The target is hemerythrin from annelid worms.

Target sequence: MGFPIPDPYVWDPSFRTFYSIIDDEHKTLFNGIFHLAIDDNADNLGELRRCTGKHFLNEQVLMQASQYQFYDEHKKEHETFIHALDNWKGDVKWAKSWLVNHIKTIDFKYKGKI

Starting minibinder sequence: SPELEEIAREAARFYRDDPEFRRNIDLFAEAASRHGGSVTLSTLVSFLRQTVAFWREERRRAAQ

Modelled complex:
């Protein structure tokens, strides 16, 4: 909610978690939202949904394997975004804000712990 | 339990047939190893339920 939204909407080092698989996947999510913002169509939404599902699965796998204390709460945050993509109403501004804030508040909590 | 048996059967099938499923199992194993190599049965079951559910859904979408 309070973090600046990049314009252009592109991943930058301020989002780095230092987990290479996660950082690479975050770059794909920024790219997916960027393209959805340019053209809100079924193909772009489908691609974002696919990348998001895979990313959330991999992130949750890391949290499970480490027995991360806040796994259940973090998974619920993921469910919010997946629900929004599955019931897409065109709110690209919300999606941009959600990803930025999710990374910098929720994901950053697991640094050094997963 | 019948649910767990079905999940194990599906996981074995996905593991045999899908290289990306195998990589996901490897991701879990590698991460667990970094954290001492010991996870509870409950954690392992939860991981398998989640991962099989993901692959079921991916198969469903691919069939569309």
């Amino acid at each position: 909610m309070g973090f600046p939204i990049p314009d252009p909407y592109v991943w930058d080092p301020s989002f780095r978690t230092f987990y290479s698989i996660i950082d690479d996947e975050h770059k794909t999510l920024f790219n997916g939202i960027f393209h959805l913002a340019i053209d809100d169509n079924a193909d772009n939404l489908g691609e974002l949904r696919r990348c998001t599902g895979k990313h959330f699965l991999n992130e949750q796998v890391l949290m499970q394997a480490s027995q991360y204390q806040f796994y259940d709460e973090h998974k619920k945050e993921h469910e919010t975004f997946i629900h929004a993509l599955d019931n897409w109403k065109g709110d690209v501004k919300w999606a941009k804000s959600w990803l930025v804030n999710h990374i910098k508040t929720i994901d950053f909590k697991y640094k050094g712990k997963i | 339990s019948p649910e767990l048996e079905e999940i194990a059967r599906e996981a074995a099938r996905f593991y045999r047939d899908d290289p990306e499923f195998r990589r996901n199992i490897d991701l879990f194993a590698e991460a667990a190893s970094r954290h001492g190599g010991s996870v509870t049965l409950s954690t392992l079951v939860s991981f398998l339920r989640q991962t099989v559910a993901f692959w079921r859904e991916e198969r469903r979408r691919a069939a569309q």

All structures and outcomes here are a model's predictions, untested by experiment.

Problem 1. This round mutates binder alanine 31 to serine and serine 38 to asparagine. Ala31 grazes target Leu62 and Ala65, and Ser38 grazes Gln67. What happens?

Solution. By the model, binding becomes more likely, and this becomes the working design. Both new residues remain peripheral, but binder Val39 now meets target Ala65, and binder Thr40 gains a backbone hydrogen bond to target Gln67. The loop may sit better, though neither mutation can be credited alone.

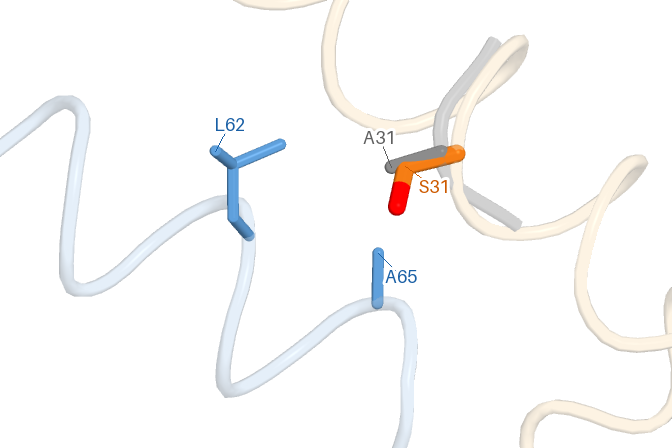
Alanine 31 to serine, with the old side chain gray, the new one orange, and target Leu62 and Ala65 blue. Each close-up shows one of several predicted models, with close polar atoms joined by dashes; only those that persist from model to model count as bonds in the text.

Problem 2. Binder Phe54, on helix 3, rests against target Gly53, Lys54 and Leu57. What follows from phenylalanine 54 to tyrosine?

Solution. The predicted chance of binding is about unchanged, so the working design stays. Tyrosine keeps those contacts and hydrogen-bonds to the Lys54 backbone, with no evident net benefit.

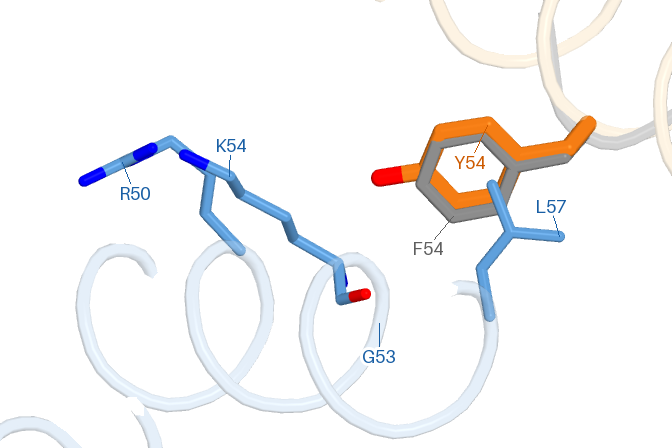
Phenylalanine 54 to tyrosine, beside target Gly53, Lys54 and Leu57.

Problem 3. On helix 2, binder Phe28 lies against target Val61, Gln64 and Ala65. How does phenylalanine 28 to tyrosine fare?

Solution. The model finds it far less likely to bind. The contacts persist and do not explain this, though burying a hydroxyl may be costly.

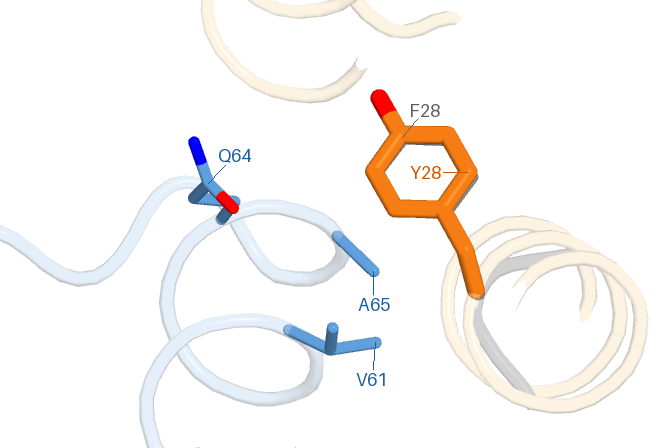
Phenylalanine 28 to tyrosine, with target Val61, Gln64 and Ala65.

Problem 4. Binder His35, on helix 2, touches target Ser66 and Ile114. What does histidine 35 to serine do?

Solution. Binding is predicted to be much less likely. Serine retains Ser66 but loses Ile114, probably for lack of reach, and binder Val39 leaves target Ala65.

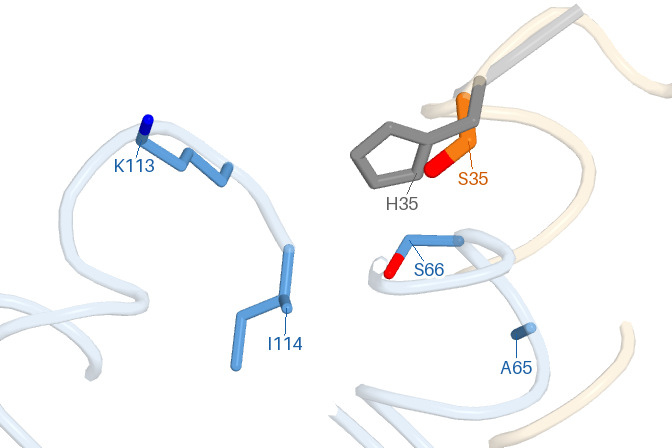
Histidine 35 to serine, near target Ser66 and Ile114.

Problem 5. This round changes binder phenylalanine 54 to arginine, replacing the ring against target Gly53, Lys54 and Leu57. What is the effect?

Solution. The modelled likelihood of binding falls sharply. Arginine keeps only Leu57, and its positive charge may be unwelcome near target Arg50 and Lys54.

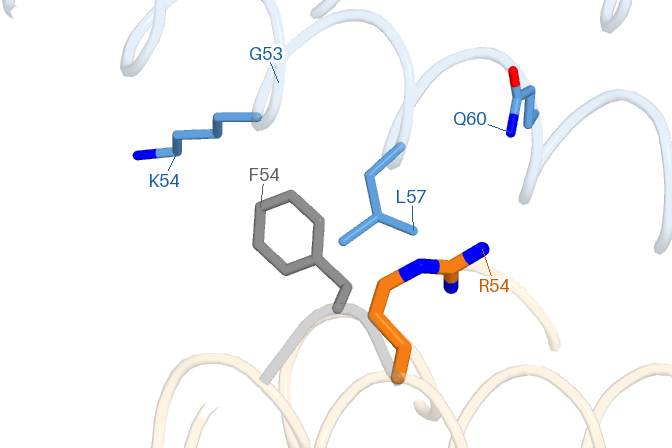
Phenylalanine 54 to arginine, with target Gly53, Lys54 and Leu57.

Problem 6. Binder His35 contacts target Ser66 and Ile114, while binder Phe47, on helix 3, contacts Val61. What about histidine 35 to leucine with phenylalanine 47 to serine?

Solution. This design is far less likely to bind, by the model. Leucine trades Ile114 for target Ala65, serine still meets Val61, and binder Leu27 moves from target Asn58, Val61 and Leu62 to Ile21. Either mutation could have unsettled the hydrophobic packing.

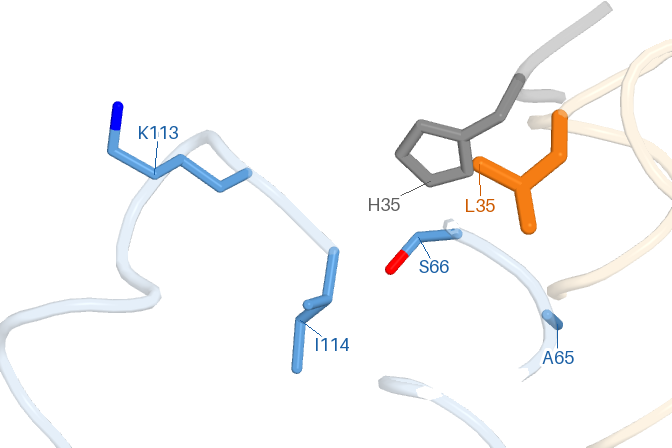
Histidine 35 to leucine, near target Ala65, Ser66 and Ile114.

Problem 7. On helix 2, binder Glu20 forms a salt bridge with target Lys54, and binder Asn24 hydrogen-bonds to Asn58. What comes of glutamate 20 to tyrosine plus asparagine 24 to leucine?

Solution. Together they make binding much less likely in the model. Tyrosine touches target Ile21 and Lys54 and hydrogen-bonds to Glu25 and Asn58, while leucine meets Asn58 and Val61. These contacts apparently cannot replace the original polar pairings, although the mutations' effects are not separated.

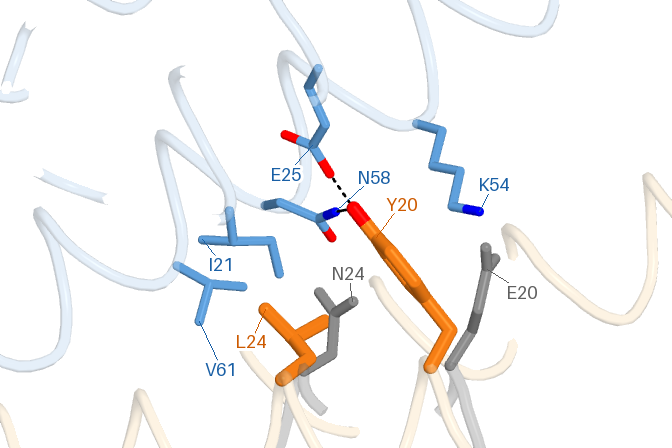
Glutamate 20 to tyrosine and asparagine 24 to leucine near target Glu25, Lys54 and Asn58, with the old binder overlaid on the new pose.

Problem 8. Binder Gln50, on helix 3, touches target Leu57 and hydrogen-bonds to Gln60, Gln64 and Tyr71. How does glutamine 50 to leucine compare?

Solution. The model rates it about as likely to bind, and it is not adopted. Leucine rests on Leu57 and Gln60 without the hydrogen bonds, suggesting that they contribute little overall.

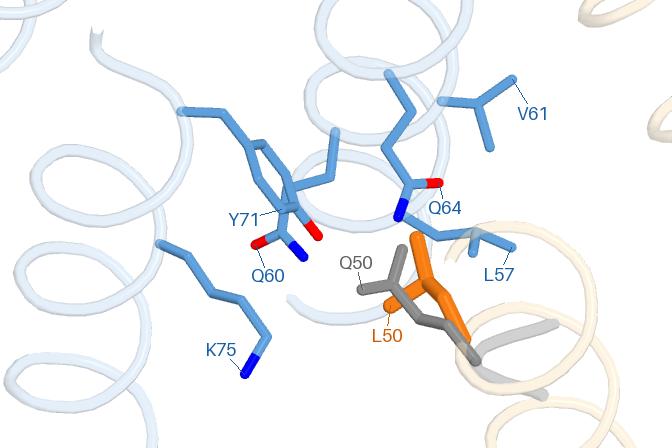
Glutamine 50 to leucine, among target Leu57, Gln60, Gln64 and Tyr71.

Problem 9. Binder Val39, in the loop, meets target Ala65, and binder Phe54 covers Gly53, Lys54 and Leu57. What results from valine 39 to leucine with phenylalanine 54 to tryptophan?

Solution. Predicted chances of binding drop steeply. Leucine adds target Gln67, tryptophan loses Lys54, and binder Thr40 loses its backbone bond to Gln67. Extra bulk at either position may be responsible.

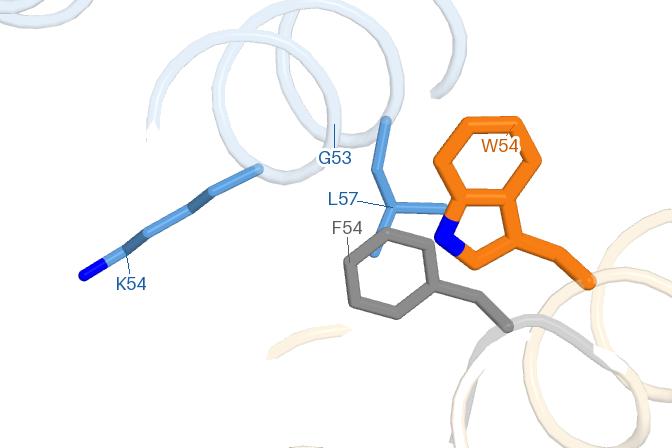
Phenylalanine 54 to tryptophan, beside target Gly53, Lys54 and Leu57.

Problem 10. This round mutates binder histidine 35 to valine, at the contact with target Ser66 and Ile114. What do you expect?

Solution. The model makes binding far less likely. Like serine, valine keeps only Ser66, suggesting that a short hydrophobic group cannot stand in for the ring.

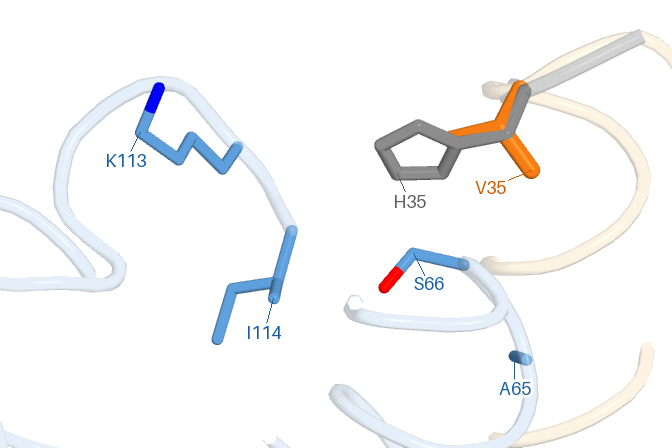
Histidine 35 to valine, near target Ser66 and Ile114.

Problem 11. On helix 3, binder Thr43 touches target Gln64 and hydrogen-bonds to Gln67, while binder Glu58 brushes Arg50. How do threonine 43 to tyrosine and glutamate 58 to aspartate fare together?

Solution. The result is much less likely to bind, according to the model. Tyrosine leans on Gln67 without the hydrogen bond and leaves Gln64, while the shorter aspartate has no lasting target contact. Either loss could matter.

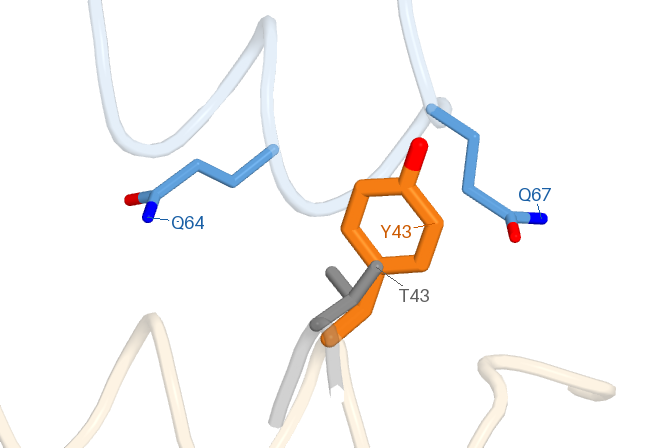
Threonine 43 to tyrosine, with target Gln64 and Gln67.

Problem 12. Binder Ser46, on helix 3, hydrogen-bonds to target Gln64, and binder Phe54 lies on Gly53, Lys54 and Leu57. What follows serine 46 to threonine with phenylalanine 54 to leucine?

Solution. Binding becomes far less likely, by the model. The binder cannot be placed reliably, so contacts offer no explanation.

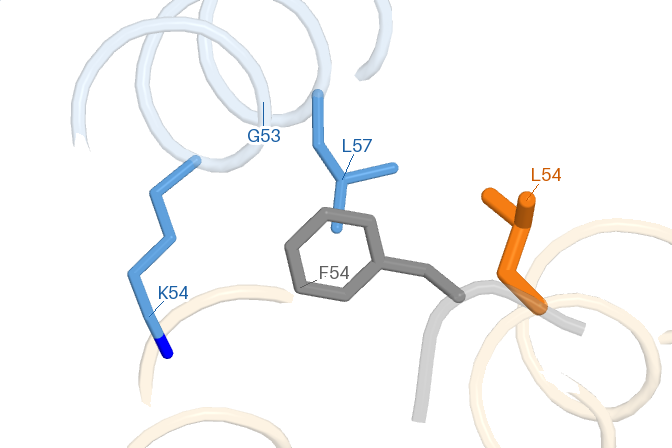
Phenylalanine 54 to leucine, with target Gly53, Lys54 and Leu57.

Problem 13. Binder Ala32, on helix 2, just reaches target Ala65. What does alanine 32 to phenylalanine do?

Solution. It greatly lowers the predicted likelihood of binding. The ring still only skims Ala65, while binder Phe28 loses target Gln64 and binder Thr40 loses its bond to Gln67. The bulk may disturb neighbouring contacts.

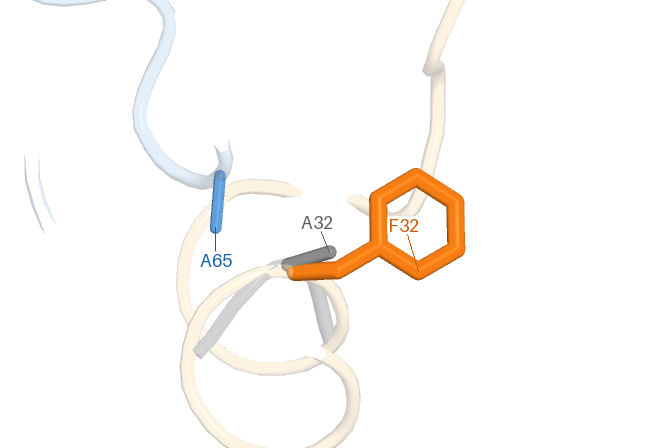
Alanine 32 to phenylalanine, beside target Ala65.

Problem 14. This round changes binder phenylalanine 54 to aspartate, where the ring meets target Gly53, Lys54 and Leu57. What happens?

Solution. By the model, the mutant is far less likely to bind. Aspartate forms salt bridges with target Arg50 and Lys54, but the ring's packing disappears, as do hydrogen bonds from binder Thr40 and Gln50. Charge pairing seems a poor substitute for nonpolar surface here.

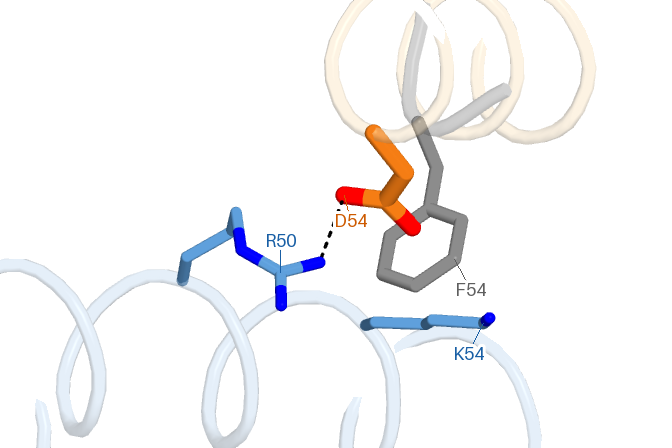
Phenylalanine 54 to aspartate near target Arg50 and Lys54, with the old binder overlaid on the new pose.

Problem 15. Binder Ser31 grazes target Leu62 and Ala65, and binder His35 touches Ser66 and Ile114. What about serine 31 to phenylalanine with histidine 35 to tyrosine?

Solution. The computed chance of binding is much lower. Phenylalanine meets Leu62, tyrosine meets target Tyr19, and the binder shifts, pulling its Leu27 off target Asn58, Val61 and Leu62. One or both larger rings may not fit the original arrangement.

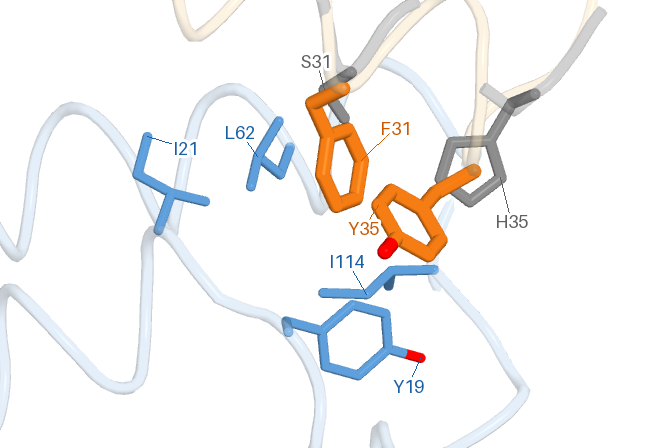
Serine 31 to phenylalanine and histidine 35 to tyrosine near target Tyr19, Leu62 and Ile114, with the old binder overlaid on the new pose.

Problem 16. Binder Gln50 contacts target Leu57 and hydrogen-bonds to Gln60, Gln64 and Tyr71. What results from glutamine 50 to aspartate?

Solution. The model finds this more likely to bind, and it becomes the working design. Aspartate exchanges those contacts for a salt bridge with target Lys75. Since leucine made little difference here, the charge pairing is the probable benefit.

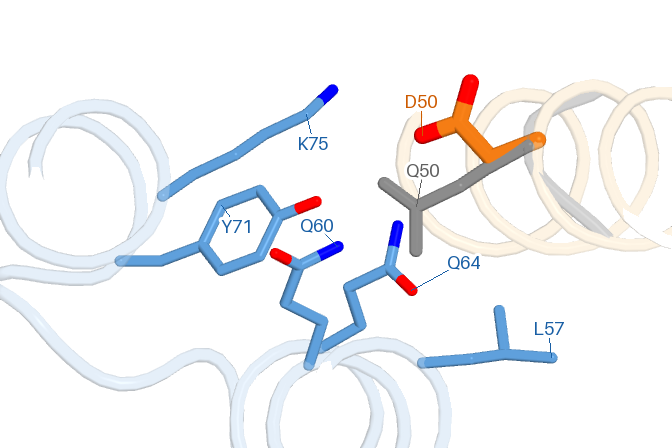
Glutamine 50 to aspartate, among target Gln60, Gln64, Tyr71 and Lys75.

Problem 17. With Asp50 in the binder, its Phe54 still covers target Gly53, Lys54 and Leu57. How does phenylalanine 54 to tyrosine fare?

Solution. Binding is predicted to be less likely, so phenylalanine stays. Tyrosine hydrogen-bonds to the Lys54 backbone, but both it and binder Trp55 lose their packing against that residue. This may explain why a mutation that was neutral earlier now carries a cost.

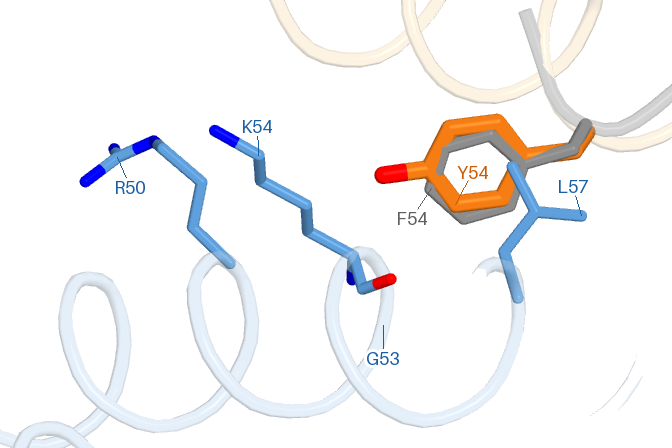
Phenylalanine 54 to tyrosine, beside target Gly53, Lys54 and Leu57.

Problem 18. Binder Asn24 hydrogen-bonds to target Asn58, while binder Thr43 touches Gln64 and hydrogen-bonds to Gln67. What comes of asparagine 24 to isoleucine with threonine 43 to asparagine?

Solution. The pair leaves binding far less likely in the model. Isoleucine meets target Leu57, asparagine bonds to the Gln64 backbone, and binder Phe54 and Trp55 lose target Lys54. The original hydrogen bonds may matter, but neither mutation is tested alone.

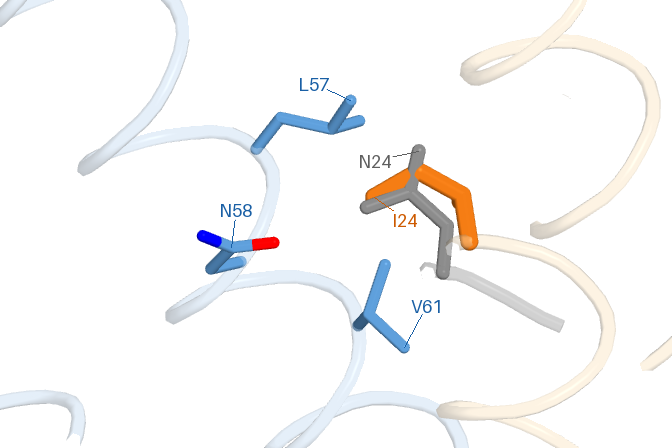
Asparagine 24 to isoleucine, near target Leu57, Asn58 and Val61.

The best design comes from round 16 and carries alanine 31 to serine, serine 38 to asparagine and glutamine 50 to aspartate. By the model, it is far more likely to bind than the starting design, and its interface is confidently predicted.

Final sequence: SPELEEIAREAARFYRDDPEFRRNIDLFAESASRHGGNVTLSTLVSFLRDTVAFWREERRRAAQ

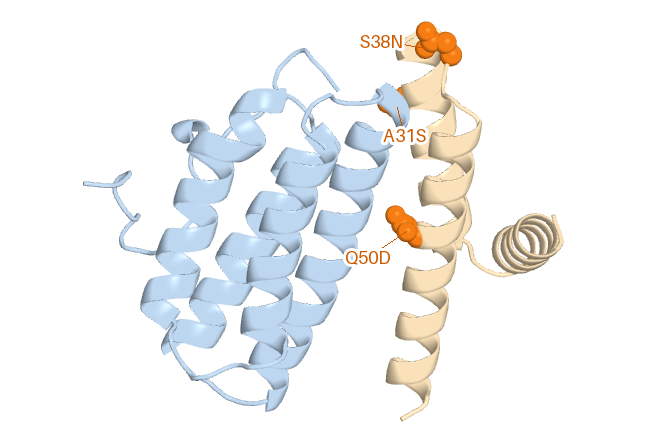
The final complex, with the target pale blue, the binder pale orange and the mutated side chains as orange spheres.

The predictions favor a nonpolar centre, with binder Leu27, Phe28 and Phe47 around target Val61, and binder Phe54 and Trp55 against target Lys54 and Leu57. Phenylalanine is preferred at binder positions 28 and 54, histidine at 35 to reach target Ile114, and aspartate at 50 to pair with target Lys75. Less certainly, because the evidence comes from paired mutations, they favor binder Ser31 with Asn38, and keeping binder Glu20, Asn24 and Thr43 as polar partners for target Lys54, Asn58 and Gln67, respectively. In the binder, they argue against a hydroxyl on the ring at 28, bulk at 32, short side chains at 35 and either charge at 54.